FliS, a flagellar secretion chaperone from Eubacteriales, poses a chemical problem: its helical surface mixes greasy side chains with polar and charged ones, so a nanobody must cover the former without stranding the latter. Every structure here is modeled, and every verdict on binding is a prediction, not a measurement.

Target sequence: MLANQGYAAYANNKIMTASPAELTLMLYDGAIKFANLAIEGIDANDIQKAHNNIMKVQRIIEEFQSTLDHKYPVAKDFDEVYNYLLMRLREANIKKDKEIMEEVLKHLRTMRDTWKEVMRTAHASR

Starting nanobody: EVQLQASGGGLVQAGGSLRLSCAASGSSIRLYVMAWYRQSPGKERELVAKSFAGLTGYADSVKGRFTISNDAAKNTVDLQMNSLKPEDTAVYYCNAERYYPGGINPSDENVWGQGTQVTVSS

Co-folded model of the target and the binder:
Amino acid sequence: MLANQGYAAYANNKIMTASPAELTLMLYDGAIKFANLAIEGIDANDIQKAHNNIMKVQRIIEEFQSTLDHKYPVAKDFDEVYNYLLMRLREANIKKDKEIMEEVLKHLRTMRDTWKEVMRTAHASR
Amino acid sequence: EVQLQASGGGLVQAGGSLRLSCAASGSSIRLYVMAWYRQSPGKERELVAKSFAGLTGYADSVKGRFTISNDAAKNTVDLQMNSLKPEDTAVYYCNAERYYPGGINPSDENVWGQGTQVTVSS
Repeated sequence: MLANQGYAAYANNKIMTASPAELTLMLYDGAIKFANLAIEGIDANDIQKAHNNIMKVQRIIEEFQSTLDHKYPVAKDFDEVYNYLLMRLREANIKKDKEIMEEVLKHLRTMRDTWKEVMRTAHASR
Repeated sequence: EVQLQASGGGLVQAGGSLRLSCAASGSSIRLYVMAWYRQSPGKERELVAKSFAGLTGYADSVKGRFTISNDAAKNTVDLQMNSLKPEDTAVYYCNAERYYPGGINPSDENVWGQGTQVTVSS
């Protein structure tokens, strides 16, 4: 699903050496990159650039959603966040709305930073 | 905890092909970083191929010849091995490491299947 995203050379080295937590961080960093590129597309009135990069953000969020383990109660909370972001991304794409993309970008950065903290505290709590 | 069973090994002549399959049970492979390793006699186990979120990585020695693929519907991870060389002779192991995109309750789950022997004759 994500294999045709145009970064295979760097991705191979990172994939082969990264921990599962680092691979997850790579997906967050990718989503942030694509959200910024979508905003650039909107600013430049490049509708195809905006569309293509919004779709890439959607695919990453769908990957996060598909890997939720619903045995854990918190999975419902994450599922709701992902559904919200997917709804906002769909609306941003229809309207080419930069402000919605900036809202999504803020959430993605918060999620990435939270994940970095989970990685740090998981080592401490072991 | 996921359980893994590797199969598909055998004897093949150099230049030939084999397809290894790793069947997972007890949990969905979607929840794991899946990998194939191999171990030749007298050497340490080495990573051959890795699959994560539709992304794949390969050791330099197998790039272009081996392909890892996930089938979530069958709950299997396959390794297609083409243009086999005697140096590929090894016991091949599949591996699953738990991952949690979005930060849900990480675990130290790291599971290995039983090995399957691949022998490539010259």

Numbering is sequential along each chain. Mutations are always in the nanobody, and the parent sequence is the best design so far.

## Mutant 1

Problem: Do Ala53 to Asn, Ala59 to Leu and Tyr99 to Leu help or hurt?

Solution: They are predicted to hurt greatly. In the parent, CDR2's Ala53 rests on target Leu27 and Glu63, Ala59 grazes target Met16, and CDR3's Tyr99 lies against target Thr67. The mutant has no reliable pose, leaving the cause open.

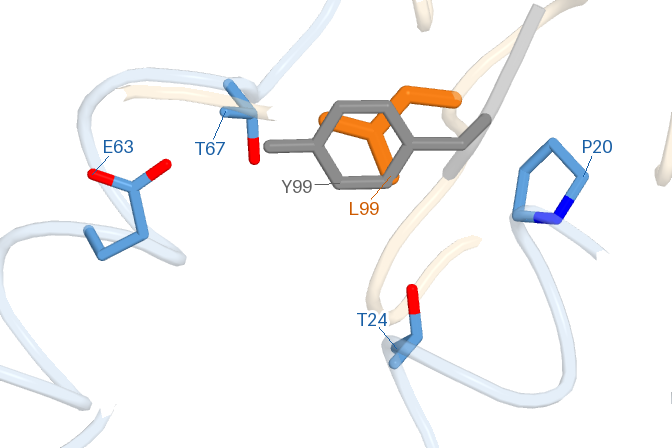
Tyr99 to Leu near target Glu63 and Thr67, with the old side chain gray, the new orange and target residues blue. Throughout, dashed lines are the polar contacts of just the one model drawn; the text follows the consensus of the predictions, so the two can differ.

## Mutant 2

Problem: Is Pro101 to Ser beneficial?

Solution: Yes, predicted binding improves, and this becomes the parent sequence. In CDR3, proline only packs against target Phe64 and Thr67. Serine keeps the Phe64 contact and hydrogen-bonds to its backbone and to Thr67, suggesting that a small polar residue suits this spot.

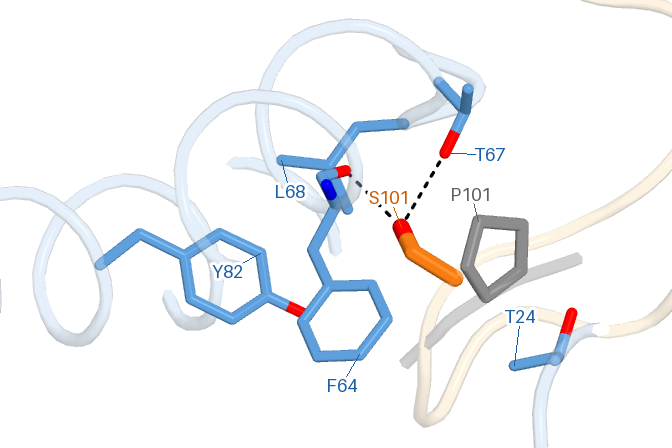
Pro101 to Ser near target Phe64 and Thr67.

## Mutant 3

Problem: Are Arg30 to Gln and Ser101 to Phe harmful or helpful?

Solution: Very harmful, the model predicts, with no dependable pose. CDR1's Arg30 only skims target Glu63 and Thr67. Phenylalanine cannot replace serine's hydroxyl bonds, a plausible but unisolated cause.

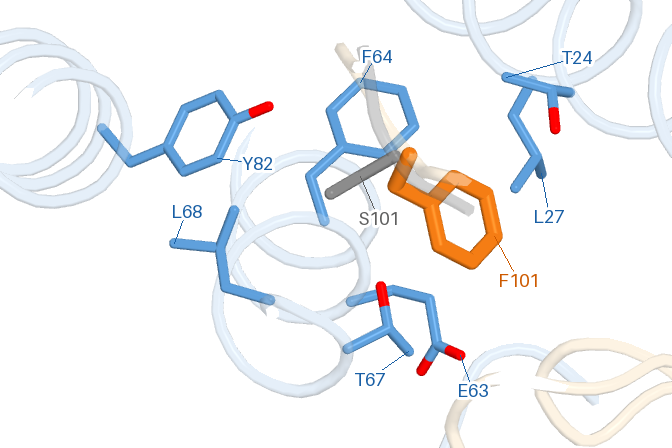
Ser101 to Phe near target Phe64 and Thr67.

## Mutant 4

Problem: Do Gly54 to Glu and Gly103 to Leu leave FliS bound more firmly?

Solution: No, less firmly by prediction. CDR2's Gly54 has no stable contact, while CDR3's Gly103 brushes target Val74, Phe78 and Trp115. The mutant's placement is too uncertain to separate their effects.

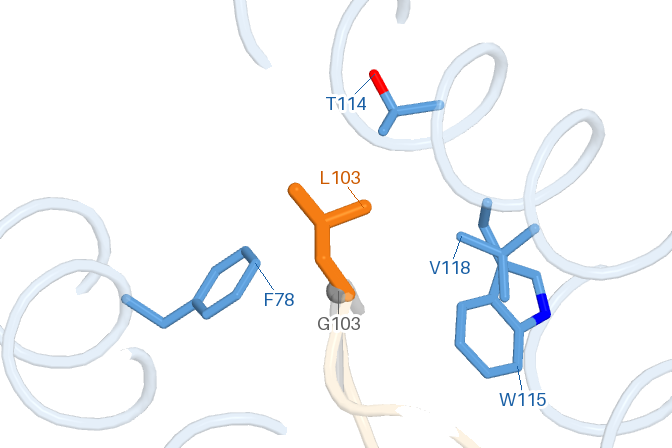
Gly103 to Leu near target Phe78 and Trp115.

## Mutant 5

Problem: Does binding survive Glu97 to Met and Asn105 to Trp intact?

Solution: No, it is predicted to weaken. In the parent's CDR3, Glu97 meets target Pro20 and Asn105 grazes target Tyr72. Both replacements are greasier, but no trustworthy pose emerges to explain the loss.

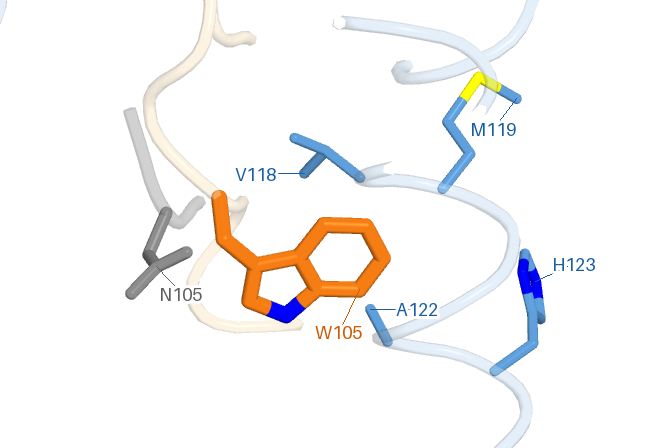
Asn105 to Trp near target Val118 and Ala122.

## Mutant 6

Problem: Do Lys50 to Tyr and Tyr99 to Asn enhance or reduce affinity?

Solution: Predicted affinity falls sharply, and the pose is unresolved. CDR2's Lys50 hydrogen-bonds to the backbone of target Ile15 and Ala18. Tyr99 covers target Pro20 and Thr67 and bonds to Glu63. Losing either lysine's flexible reach or tyrosine's broad ring could matter.

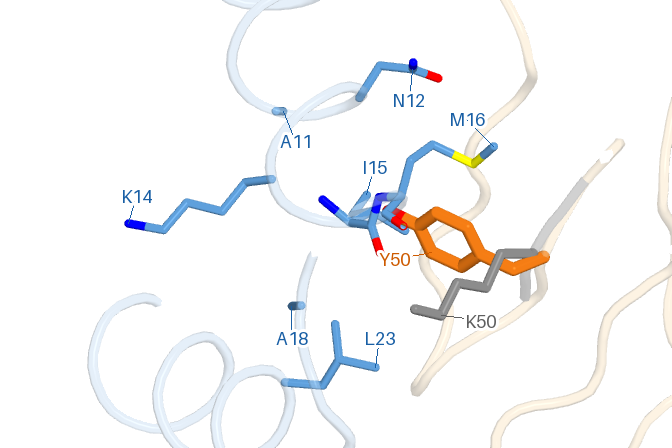
Lys50 to Tyr, laid onto the earlier pose, near target Ile15, Met16 and Ala18.

## Mutant 7

Problem: Does Arg98 to Lys help or hurt?

Solution: It is predicted to be about neutral, so the parent stays. Lysine forms a salt bridge with target Asp69, which this CDR3 arginine only grazes in the parent. Tyr99 meanwhile loses target Pro20 and Glu63, perhaps cancelling the gain.

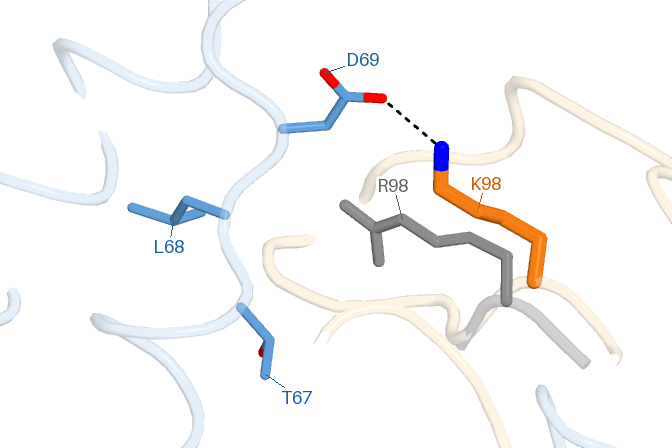
Arg98 to Lys near target Asp69.

## Mutant 8

Problem: Are Leu31 to Ser, Leu55 to Phe and Gly102 to Leu beneficial?

Solution: Yes, by prediction, and all three are carried forward. CDR1's Ser31 largely releases target Thr67, while CDR2's Phe55 adds target Leu27 to its Ile15 contact. In CDR3, Leu102 keeps glycine's backbone bond to target Tyr28, adds one to Tyr82, and nestles against Tyr28, Phe78, Met111, Thr114 and Trp115. Added hydrophobic burial may outweigh Ser101's lost bond to target Thr67, though credit is shared.

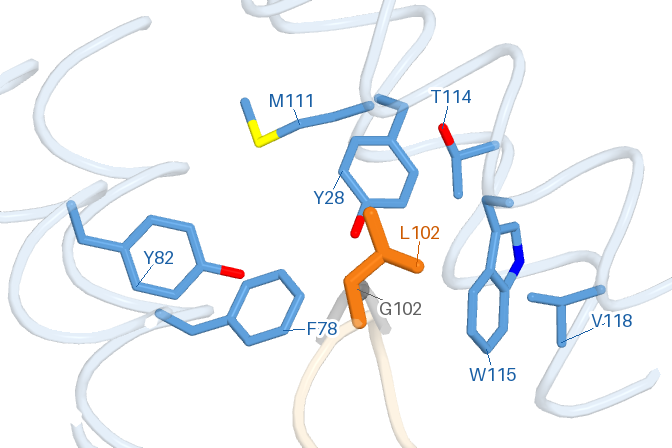
Gly102 to Leu among target Tyr28, Phe78, Met111 and Trp115.

## Mutant 9

Problem: Is Gly103 to Leu alone harmful or helpful?

Solution: Harmful, the model predicts. Glycine skims target Leu68, Val74, Ala75 and Phe78, whereas leucine reaches target Thr114 and Trp115. Neighboring Leu102 loses its Thr114 contact and both backbone bonds. Despite gains elsewhere, bulk here seems to disturb the loop's fit.

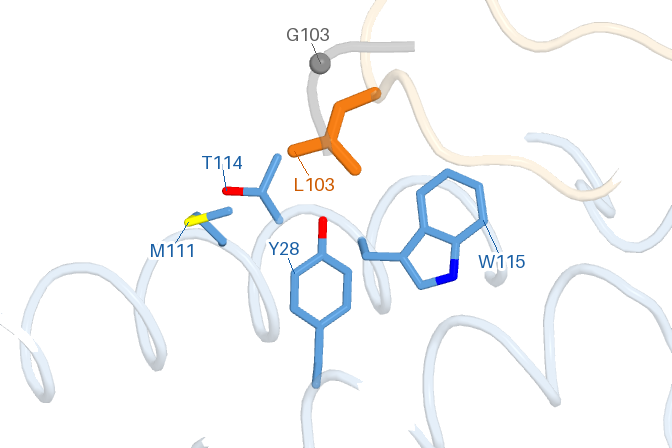
Gly103 to Leu near target Thr114 and Trp115, with the old binder laid onto the new pose.

## Mutant 10

Problem: Do Gly54 to Leu, Thr56 to Ser and Gly57 to Trp leave FliS bound more firmly?

Solution: No, far less firmly by prediction, with no credible pose. Gly54 lacks a steady partner, and Thr56 and Gly57 lightly touch target Asn12 and Ile15. Replacing two glycines may crowd or stiffen CDR2.

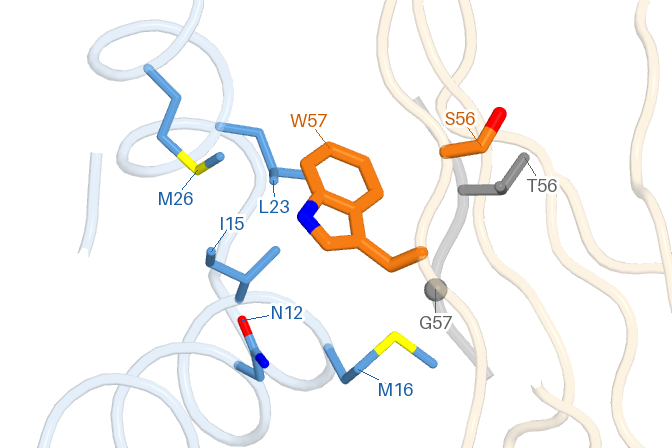
Gly57 to Trp and Thr56 to Ser near target Asn12, Ile15 and Met16.

## Mutant 11

Problem: Does binding survive Gly57 to Val, Tyr58 to Trp and Tyr100 to Leu intact?

Solution: No, predicted binding weakens greatly, and placement is uncertain. The parent's Tyr58 and Tyr100 make backbone bonds to target Asn12 and Thr24 respectively, and Tyr100 leans on target Trp115. Gly57 is again replaced, but any of the three could be responsible.

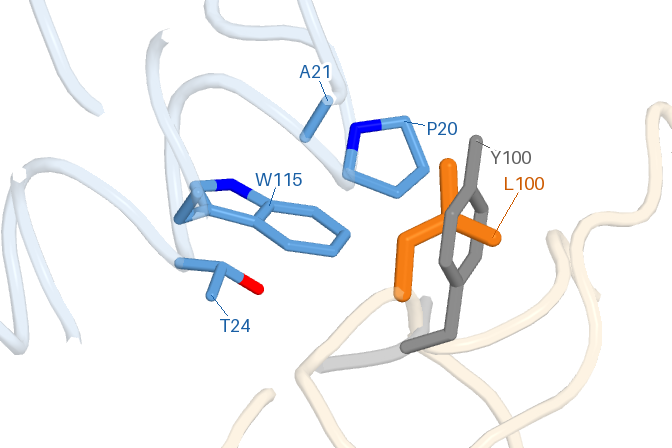
Tyr100 to Leu near target Thr24 and Trp115.

## Mutant 12

Problem: Do Gly103 to Ile and Asn105 to Arg enhance or reduce affinity?

Solution: They greatly reduce predicted affinity. Ile103 presses on target Leu68, Val74, Ala75 and Phe78, which glycine only skims, while Arg105 gives up asparagine's contact with target Tyr72. Ser101 stops packing on target Phe64, and Leu102 loses its bond to target Tyr82. Bulk at 103 may again unsettle its neighbors.

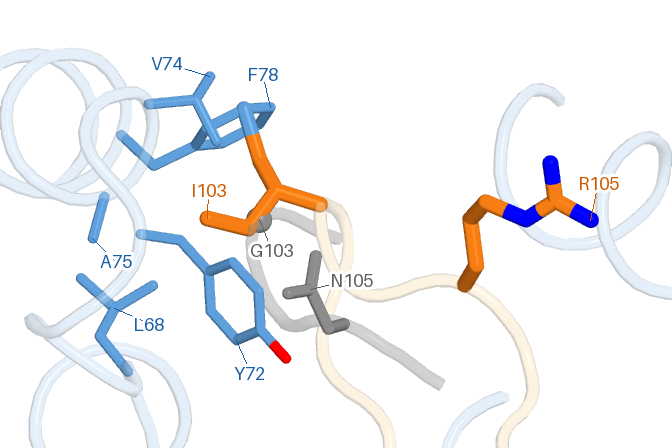
Gly103 to Ile and Asn105 to Arg near target Tyr72, Val74 and Phe78.

## Mutant 13

Problem: Do Gly57 to Leu, Arg98 to Gly and Tyr99 to Thr help or hurt?

Solution: They are predicted to hurt greatly, leaving no reliable pose. Gly57 and Arg98 make only glancing contacts, while threonine lacks Tyr99's reach across target Pro20, Glu63 and Thr67. Mutants replacing Gly57 or Tyr99 consistently fare poorly, though neither position is tested alone.

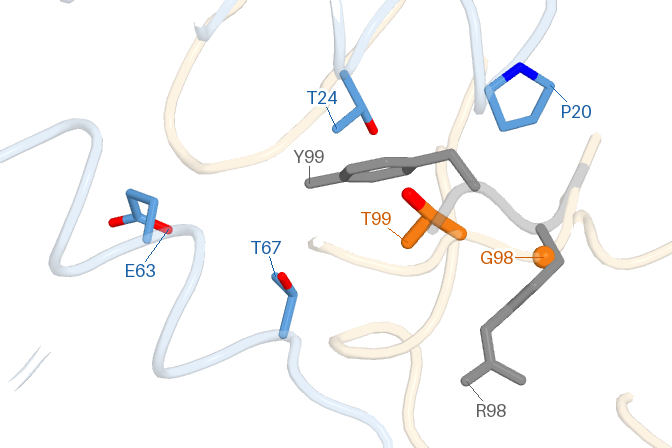
Tyr99 to Thr and Arg98 to Gly near target Pro20, Glu63 and Thr67.

## Mutant 14

Problem: Are Gly54 to Glu and Asn105 to Arg beneficial?

Solution: Yes, the predicted gain is large, and both join the parent sequence. Glu54 forms a salt bridge with target Arg59, where glycine had no partner, and Arg105 leaves target Tyr72 to graze Pro20. The pose shifts: Tyr99 gains target Leu23 and a hydrogen bond to Thr24, while Lys50 loses its bonds to the target backbone. Both mutations previously fared poorly alongside a replacement of Gly103, which may have masked their value.

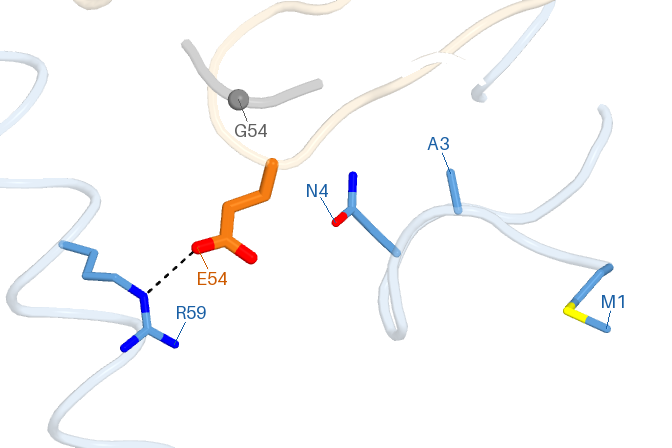
Gly54 to Glu near target Arg59.

## Mutant 15

Problem: Are Arg30 to Thr and Ala53 to Thr harmful or helpful?

Solution: Helpful, the model predicts, and both are kept. Position 30 still only skims target Glu63 and Thr67. Thr53 packs against target Leu27 and Glu63, where alanine now just brushes Leu27. A slightly larger side chain may fill that gap, although its effect is not isolated.

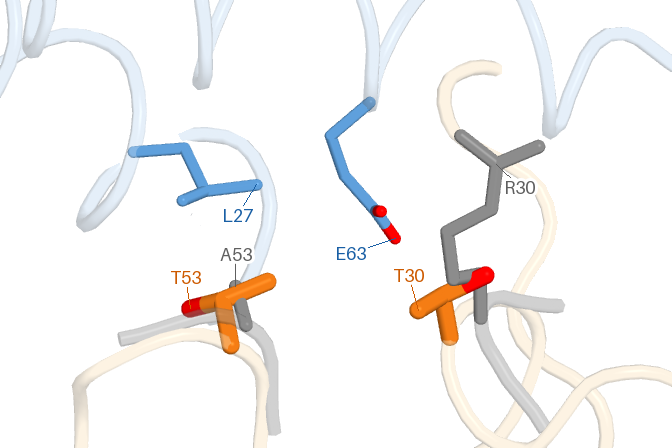
Arg30 to Thr and Ala53 to Thr, with target Leu27 and Glu63.

## Mutant 16

Problem: Do Glu54 to Met, Tyr100 to Asn and Ser101 to Gln leave FliS bound more firmly?

Solution: No, less firmly by prediction. In a shifted pose, Met54 trades glutamate's backbone bond with target Tyr10 for packing on Tyr7, Leu27, Ile60 and Glu63. Asn100 leaves target Asp69, and Gln101 rests on target Trp115, abandoning serine's bonds to Thr24, Phe64 and Thr67. The new packing apparently cannot compensate.

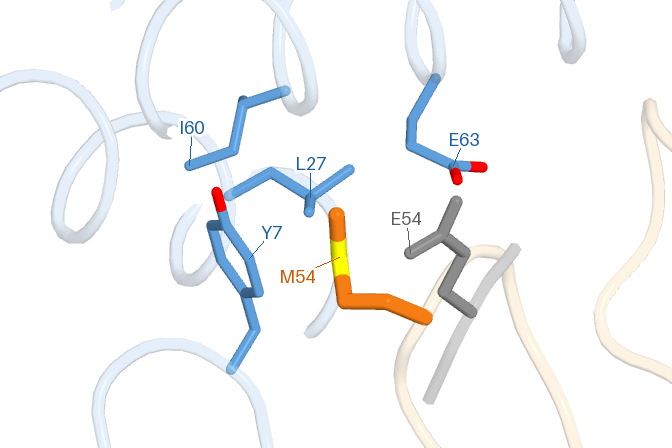
Glu54 to Met near target Tyr7, Leu27 and Ile60, with the old binder laid onto the new pose.

## Mutant 17

Problem: Does binding survive Phe52 to Leu and Tyr100 to Pro intact?

Solution: No, it is predicted to weaken greatly. CDR2's smaller Leu52 keeps target Leu23 and Leu27 but loses Ile15. Pro100 swaps target Asp69 for Pro20, Ala21, Thr24 and Trp115. The pose moves and Tyr99 loses target Leu23 and Thr24, so reduced aromatic coverage or a stiffer CDR3 could be responsible.

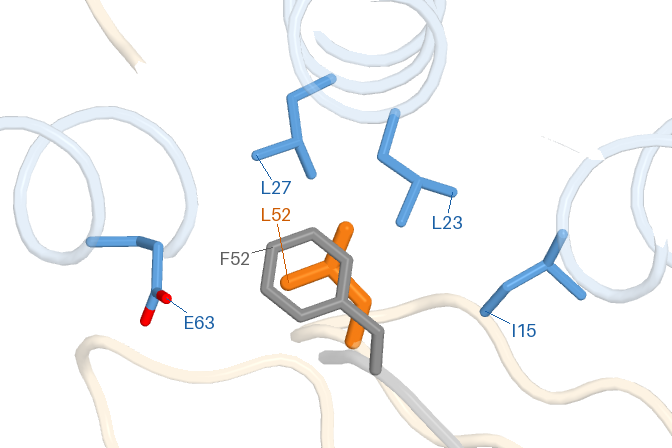
Phe52 to Leu near target Ile15, Leu23 and Leu27.

## Mutant 18

Problem: Do Tyr58 to Leu, Tyr100 to Glu and Ser101 to Arg enhance or reduce affinity?

Solution: Predicted affinity drops steeply. As the pose shifts, Leu58 loses the backbone bond to target Asn13, and Glu100 moves from target Asp69 to Thr24 and Trp115. Arg101 merely rests on target Thr67, suggesting again that longer side chains cannot reproduce serine's hydrogen bonds.

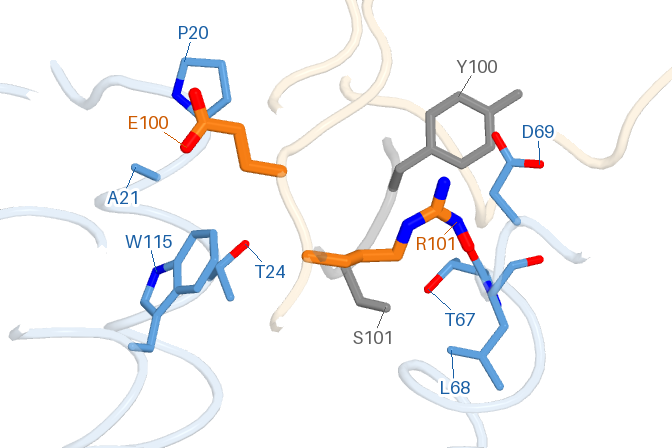
Ser101 to Arg and Tyr100 to Glu near target Thr24, Thr67 and Asp69.

## What FliS favors

The best design is mutant 15, predicted to bind far better than the start, with a confidently modeled interface.

Final sequence: EVQLQASGGGLVQAGGSLRLSCAASGSSITSYVMAWYRQSPGKERELVAKSFTEFTGYADSVKGRFTISNDAAKNTVDLQMNSLKPEDTAVYYCNAERYYSLGIRPSDENVWGQGTQVTVSS

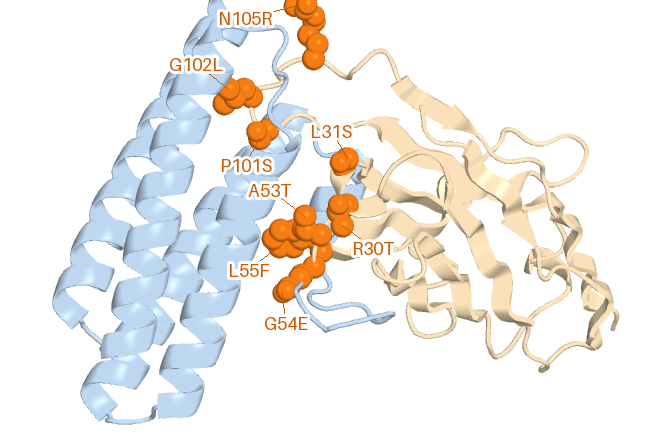
The final complex, with FliS pale blue, the nanobody pale orange and side chains differing from the start as orange spheres.

In CDR2, the predictions favor aromatic Phe52 over target Ile15, Leu23 and Leu27, Phe55 on target Met26, and compact Thr53 against target Leu27 and Glu63. Glu54, Thr56 and Tyr58 use their backbones to bond with target Tyr10, Asn12 and Asn13. The Glu54 salt bridge is absent from the final model, so its charge may not be essential.

In CDR3, they favor Tyr99 spanning target Leu23, Thr24, Leu27 and Thr67, and small, polar Ser101 bonding to target Thr24, Phe64 and Thr67. Hydrophobic Leu102 covers target Leu68 and Phe78, and Ile104 covers target Trp115.

The predictions disfavor bulk at nanobody position 103 and, on evidence from combined mutations only, replacing Gly57, enlarging Ser101 or removing the rings at 52, 99 and 100. Extra packing appears to pay only when neighboring residues keep their fit.